Editing a nanobody against a Streptomyces acetyltransferase

The target was an acetyltransferase from Streptomyces, possibly one domain of it: MEVRVGYPKIRRITAGDTLRILCGDEALTHRVSAVKEYDSFTALLDAEDPAAIGGMDMTRDELVAAIREIYPPEKEALGVFALHLAPTRAVG

The binder began as this nanobody, numbered sequentially rather than by an antibody scheme: QVQLQESGGGLVQPGGSLRLSCAASGTTSRLKAVGWYRQAPGKERELVASILGGIFPDYAESVEGRFTISRDNVKNTLYLQMNSLKPEDTAMYYCRDFLRLSWGQGTQVTVSS

Predicted structure:
């Protein structure tokens, strides 16, 4: 699961879309399985599993602190989005 | 007290590549939430790539598809691979640890023909 704020590019994403993301030295293709909008990062973290965002190395409080450094408070006003992703399988 | 030191900047032609490194010292804690910023002359510092402990890094739209962030938690080092460089990528590049609120001193990247 990925967390973003509601920039125009993000607001155009819908379930069924394909995203290409650079990860290390690879370009990974994933399909958007769901898009969920929340009013705040706190609301998102109450509804979603924080470990799906921060993994096992990051507590909820650390995750909140990091999110607030990446996204200043005015960015939260754009809307907060959870993007649920699945790896793209080869079309046979 | 985390100390961050960037390196790998330099002068490169458009279309070229550079790999930036950010070495962290002064702590035993792993790099959990980290990112790269850049600041061009006369502009505000902007986030270009970040890792938030998840599977997928986040990139600014202007660098997506060209820049790749990675980390090595054994070496406490953050990397930025920059490909297909453009003159507008010219800036001082800084790394940051979001949990310790630390900045490095920066490394200059200049893309000019």
């Amino acid at each position: 699961m990925e967390v973003r704020v509601g920039y125009p590019k993000i607001r155009r994403i819908t379930a069924g879309d394909t995203l290409r993301i650079l990860c290390g030295d690879e370009a990974l293709t994933h399909r958007v399985s769901a898009v969920k909008e929340y009013d705040s990062f706190t609301a998102l973290l109450d509804a979603e599993d924080p470990a799906a965002i921060g993994g096992m190395d990051m507590t909820r409080d650390e995750l909140v602190a990091a999110i607030r450094e990446i996204y200043p408070p005015e960015k939260e006003a754009l809307g907060v989005f959870a993007l649920h992703l699945a790896p793209t399988r080869a079309v046979g | 007290q985390v100390q961050l030191q960037e390196s790998g900047g330099g002068l490169v032609q458009p279309g070229g590549s550079l790999r930036l490194s950010c070495a962290a010292s002064g702590t035993t804690s792993r790099l959990k939430a980290v990112g790269w910023y850049r600041q061009a002359p006369g502009k505000e510092r902007e986030l270009v790539a970040s890792i938030l402990g998840g599977i997928f890094p986040d990139y600014a739209e202007s660098v997506e598809g060209r820049f790749t962030i990675s980390r090595d938690n054994v070496k406490n080092t953050l990397y930025l691979q920059m490909n297909s460089l453009k003159p507008e990528d010219t800036a001082m590049y800084y790394c940051r640890d979001f949990l310790r609120l630390s900045w490095g001193q920066g490394t200059q990247v200049t893309v000019s023909s």

All structures and binding outcomes here were computed predictions, and none was measured.

Design 1 made the edits p.Gly53Tyr + p.Arg96Ala, and predicted affinity fell sharply. In the starting nanobody, which served as the template, Gly53 in CDR2 lay close to target Ile53, Gly54 and Met58, while Arg96 in CDR3 formed a salt bridge with target Glu69. The variant could not be placed reliably. Crowding by tyrosine, loss of the charge pair or both may have been responsible.

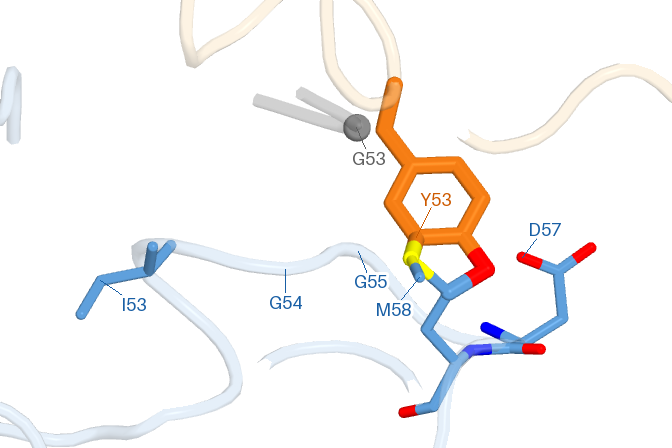
The p.Gly53Tyr edit, with the old residue in gray, the new in orange, and target Ile53, Gly54 and Met58 in blue. In every panel, a dashed line is a polar contact in that particular model; only those that persist from model to model count as bonds in the text.

With p.Arg30Ser in design 2, the modelled interaction was essentially undisturbed. Arg30 in CDR1 had paired with target Asp57, whereas serine found no lasting partner. That salt bridge apparently contributed little, as can happen when water competes for both charges. Like any edit that brought no gain, this one was not carried forward.

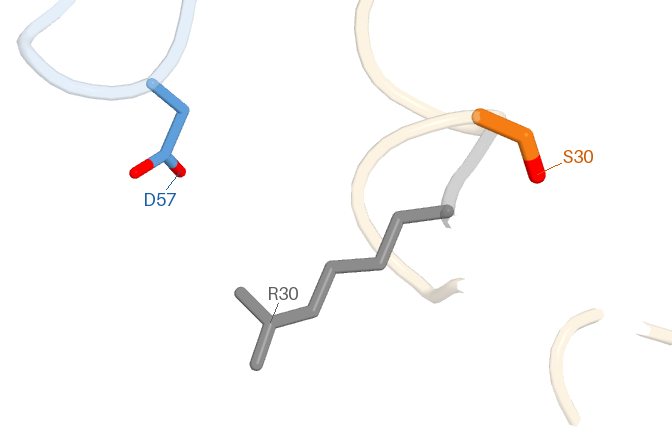
The p.Arg30Ser edit beside target Asp57.

When it came to p.Tyr59Ser in design 3, predicted binding stayed about where it was. Tyr59 in CDR2 had only grazed target Leu22, so removing the ring probably cost little. New contacts elsewhere, including binder Lys32 against target Met58, brought no net benefit.

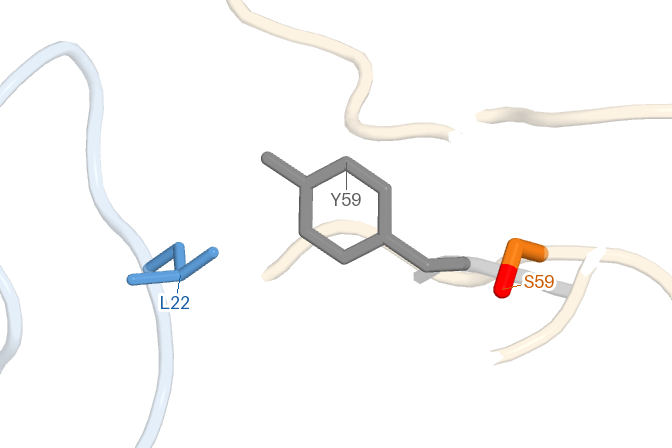
The p.Tyr59Ser edit beside target Leu22.

Design 4, p.Leu52Ile + p.Gly54Ala, looked like a wash in the prediction. In CDR2, Ile52 kept leucine's contacts with target Ile67 and Ile70 but traded Leu63 for Met58 and Ala66, exchanging one nonpolar surface for another. Binder Ala54 and Ile55 gained backbone hydrogen bonds to target Ile53, yet these additions did not improve on the template.

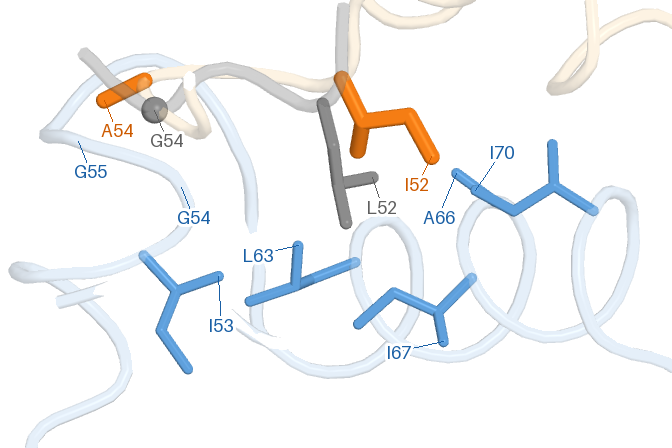
The p.Leu52Ile + p.Gly54Ala edits with target Ile53, Leu63, Ala66, Ile67 and Ile70.

Predicted affinity for design 5, p.Ile55Phe, stayed about the same. Ile55 in CDR2 had merely brushed target Glu2, and the larger ring rested against both Glu2 and Ile53 of the target. Covering more surface here was evidently not enough.

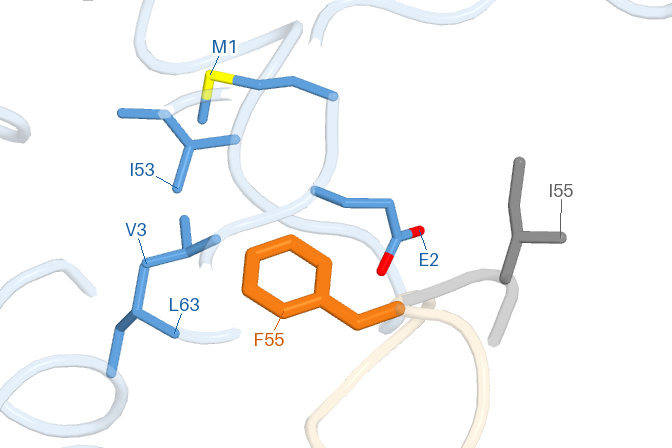
The p.Ile55Phe edit with target Glu2, Val3 and Ile53, the old binder overlaid on the new pose.

With p.Arg96Asn + p.Phe98Thr in design 6, the computed interaction was undermined. Arg96 had paired with target Glu69, and Phe98 had lain against Ala66, Glu69 and Ile70 of the same target helix. No reliable pose emerged with the smaller polar replacements, suggesting that CDR3 needed the charge, the ring or both. The edits were dropped.

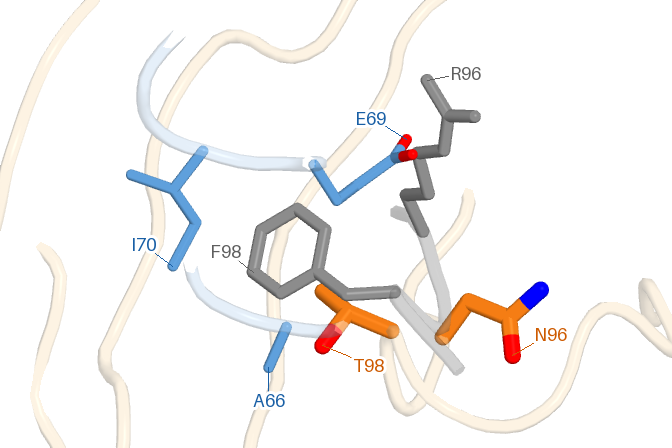
The p.Arg96Asn + p.Phe98Thr edits with target Ala66, Glu69 and Ile70.

For p.Ile55Leu + p.Leu99Trp in design 7, predicted binding held roughly steady. Leu55 reached target Glu2, Val3 and Ile53, while Trp99 in CDR3 kept leucine's contact with target Glu62 and added a hydrogen bond to it. The contacts did not explain why this fuller interface fared no better.

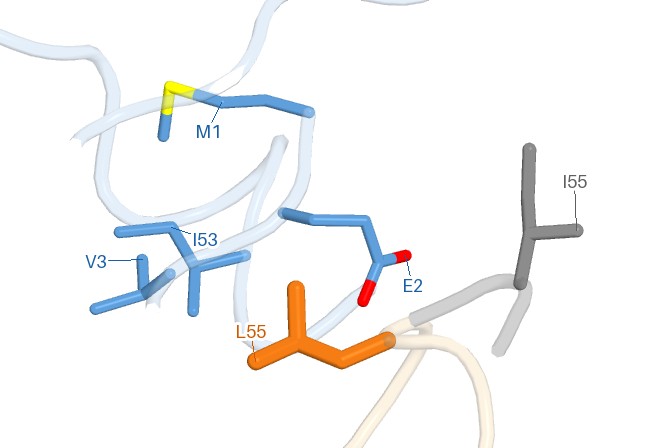
The p.Ile55Leu edit with target Met1, Glu2, Val3 and Ile53, the old binder overlaid on the new pose.

Design 8, p.Leu52Ile + p.Phe56Met, looked about even with the template in the model. Ile52 again sat against target Ala66, Ile67 and Ile70. Phe56 in CDR2 had touched target Glu2, Ile21, His30 and Leu85. Flexible methionine exchanged the last two for Arg4 and Leu83, and its backbone hydrogen bond moved from target Glu2 to Arg4, apparently a fair trade.

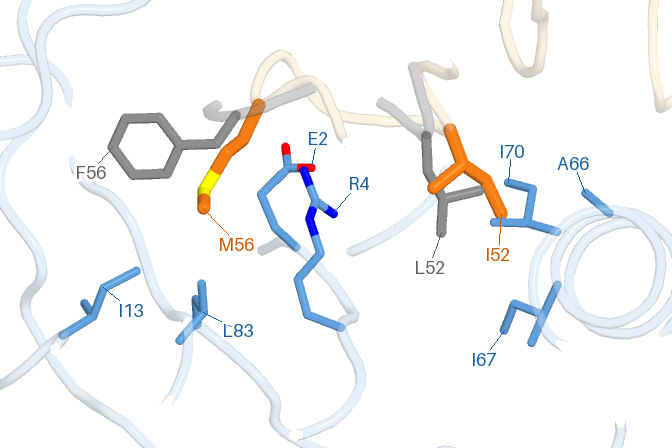
The p.Leu52Ile + p.Phe56Met edits with target Glu2, Arg4, Ile67, Ile70 and Leu83, the old binder overlaid on the new pose.

Expected affinity for design 9, p.Ile55Phe + p.Leu101Gly, was about unchanged. This time Phe55 only skimmed target Glu2, and glycine gave up the contact between Leu101 in CDR3 and target Glu69. That leucine therefore seemed dispensable.

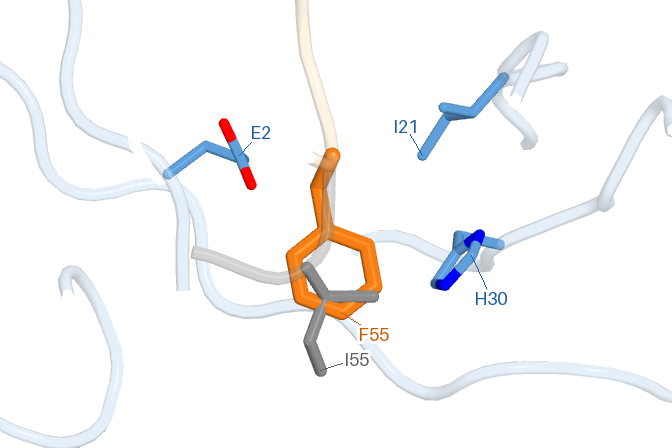
The p.Ile55Phe edit with target Glu2, Ile21 and His30.

Under p.Tyr59Ser + p.Leu101Gln in design 10, the interaction kept roughly its predicted strength. Neither polar replacement held a steady contact. The pose shifted, and binder Phe56 left target Glu2, Ile21 and His30 without a net penalty, suggesting that this resting place for the ring was not essential.

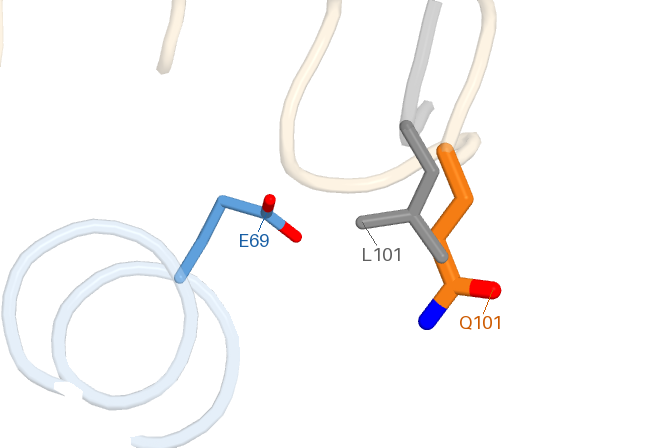
The p.Leu101Gln edit beside target Glu69.

When it came to p.Gly53Asn + p.Pro57Leu in design 11, predicted binding got better. Both original CDR2 residues had made only glancing contacts. Asn53 now hydrogen-bonded to the backbone of target Ile53 and lay against target Met56 and Met58. Leu57 met Glu2 and Arg4 on the target's first strand and formed a backbone hydrogen bond with Val3 between them. Proline has no amide hydrogen, so replacing it may have allowed strand-like pairing, although neither edit was tested alone here. The pose shifted, and framework Arg19 gained a salt bridge with target Asp25. This design became the template.

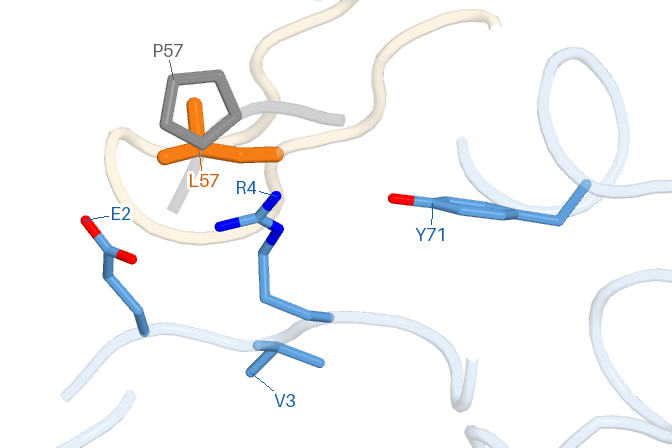
The p.Pro57Leu edit with target Glu2, Val3, Arg4 and Tyr71, the old binder overlaid on the new pose.

Design 12, p.Ser50Pro + p.Leu99Gln, looked like a step backward in the prediction. Pro50 in CDR2 still touched target Ile70, and Gln99 met target Met58 instead of Glu62. Elsewhere, binder Leu57 lost its backbone bond to target Val3, and framework Glu64 lost a salt bridge with target Arg4. Proline may have distorted CDR2, but glutamine could also have contributed. Neither was kept.

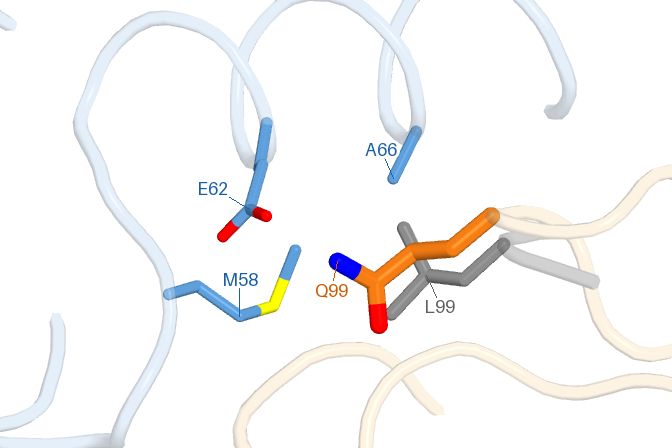
The p.Leu99Gln edit with target Met58, Glu62 and Ala66.

Predicted affinity for design 13, p.Phe56Met + p.Leu57His, went down. In the template, Phe56 now sat among target Val3, Phe41 and Leu63. Methionine exchanged Leu63 for Ile67 and Tyr71, while His57 hydrogen-bonded to target Glu2 and Arg4 but lost the backbone pairing with Val3. The new polar bonds apparently could not replace that pairing, the aromatic ring or both, and the template stood.

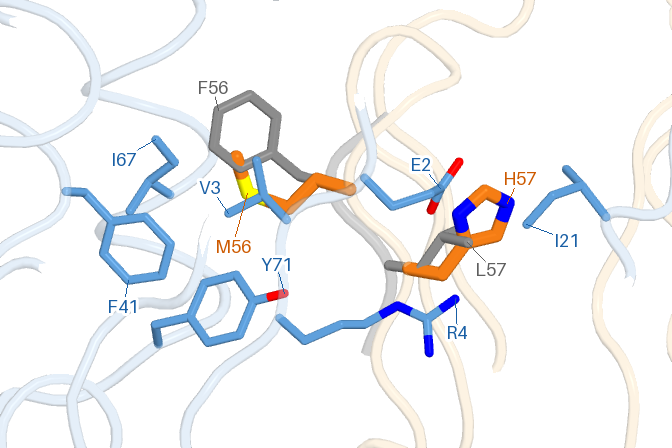
The p.Phe56Met + p.Leu57His edits with target Glu2, Val3, Arg4, Phe41 and Tyr71.

Due to p.Leu52Ile alone in design 14, the modelled interaction was reinforced. Isoleucine traded target Leu63 for Met58 while keeping Ala66, Ile67 and Ile70. Binder Phe56 also reached target Ile67, though Asn53 left target Met56. Branching nearer the backbone may have suited the shifted pose, since the same edit had brought no gain in designs 4 and 8, alongside other edits on the original template. This design became the template.

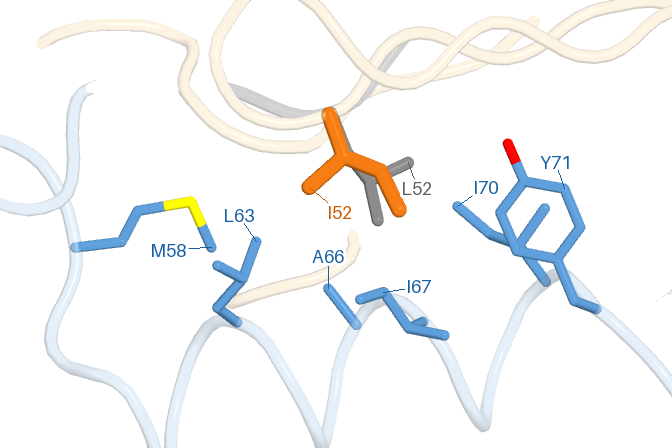
The p.Leu52Ile edit with target Met58, Leu63, Ala66, Ile67 and Ile70.

As for p.Lys32Pro + p.Ile55Val in design 15, predicted binding improved. Pro32 in CDR1 gave up lysine's hydrogen bond to the backbone of target Asp57 but stayed against Met58. The smaller Val55 kept isoleucine's contacts, including a backbone bond to target Val3, and now also nestled against that residue. Binder Phe56 gained target Ile53, and Asn53 moved from target Met58 to Gly54. A closer nonpolar fit was a plausible cause, with neither edit isolated. Both entered the template.

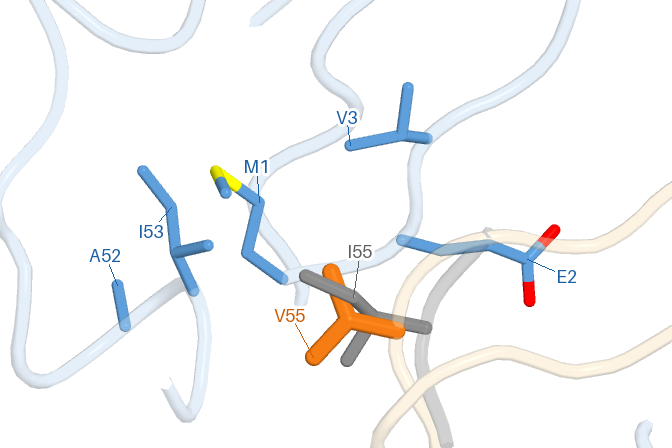
The p.Ile55Val edit with target Met1, Val3 and Ile53.

Design 16, p.Asn53Gly, looked like a setback in the model. Asn53 had rested against target Gly54, whereas glycine only brushed target Ile53, Met56 and Met58. This lone reversion showed that asparagine contributed in this template, probably by filling space beside the target loop, and it was retained.

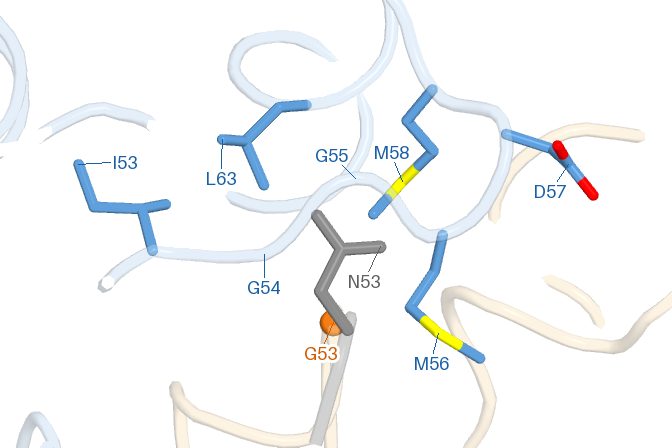
The p.Asn53Gly edit with target Ile53, Gly54, Met56 and Met58.

Computed affinity for design 17, p.Asn53Ser + p.Arg96Ser, dropped. Ser53 made a hydrogen bond to the backbone of target Ile53, but Ser96 lost the salt bridge with target Glu69, and binder Ser50 left target Ile70. The missing charge pair was a likely cause, though losing asparagine could also have mattered. The template was unchanged.

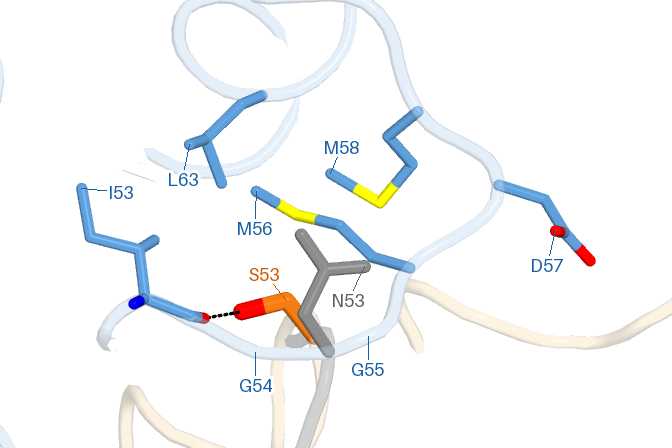
The p.Asn53Ser edit with target Ile53, Gly54 and Met58.

With p.Phe56Ile + p.Asp58Met in design 18, the predicted interaction was severely undermined. Phe56 had filled a hydrophobic patch of target Val3, Phe41, Leu44, Ile53 and Ile67, of which isoleucine reached only Val3 and Ile67. Binder Asp58 had formed a hydrogen bond with target Tyr7 and a salt bridge with Lys75, and uncharged methionine kept only the contact with target Tyr71. Either loss could have driven the decline, and both edits were discarded.

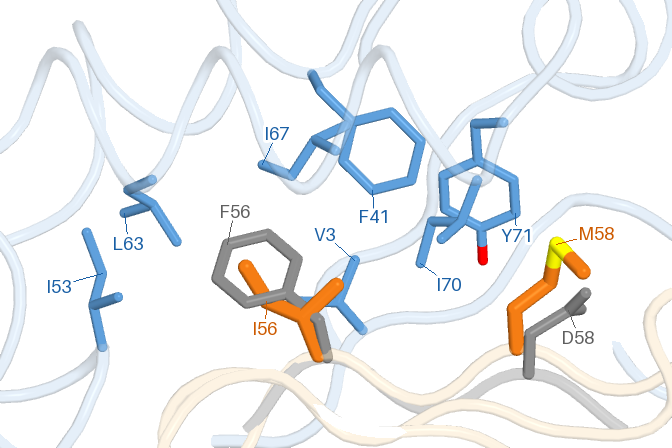
The p.Phe56Ile + p.Asp58Met edits with target Val3, Phe41, Ile53, Ile67 and Tyr71.

The best overall was design 15, carrying p.Lys32Pro + p.Leu52Ile + p.Gly53Asn + p.Ile55Val + p.Pro57Leu. Its interface was modelled with confidence, and it was predicted to bind far better than the starting nanobody.

Its sequence was: QVQLQESGGGLVQPGGSLRLSCAASGTTSRLPAVGWYRQAPGKERELVASIINGVFLDYAESVEGRFTISRDNVKNTLYLQMNSLKPEDTAMYYCRDFLRLSWGQGTQVTVSS

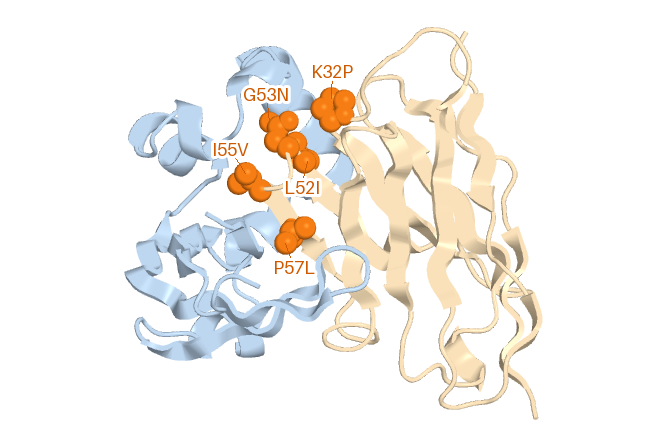
The final complex, with the target in pale blue, the binder in pale orange and side chains that differed from the start as orange spheres.

Against this target, the predictions favored an interface carried by CDR2. Binder Val55 and Leu57 paired their backbones with target Val3, aromatic Phe56 filled the neighboring hydrophobic patch, and branched Ile52 met the target helix at Ile67 and Ile70. Asn53 fitted beside target Gly54, acidic Asp58 engaged target Tyr7 and Lys75, and Pro32 from CDR1 touched target Met58. In CDR3, positively charged Arg96 and aromatic Phe98 held target Glu69 and Ile70. Of these preferences, only Ile52 and Asn53 were supported by single edits.

The predictions disfavored returning binder position 53 to glycine, along with paired edits that removed Arg96, put tyrosine at 53 or proline at 50, or replaced Phe56 once it occupied the hydrophobic patch. Binder positions 30, 59 and 101 tolerated change on the starting template, where extra bulk at 55 or 99 earned nothing. Overall, the predictions favored backbone pairing with the target's first strand, close nonpolar packing beside it, and preserved charge pairs with target Glu69 and Lys75.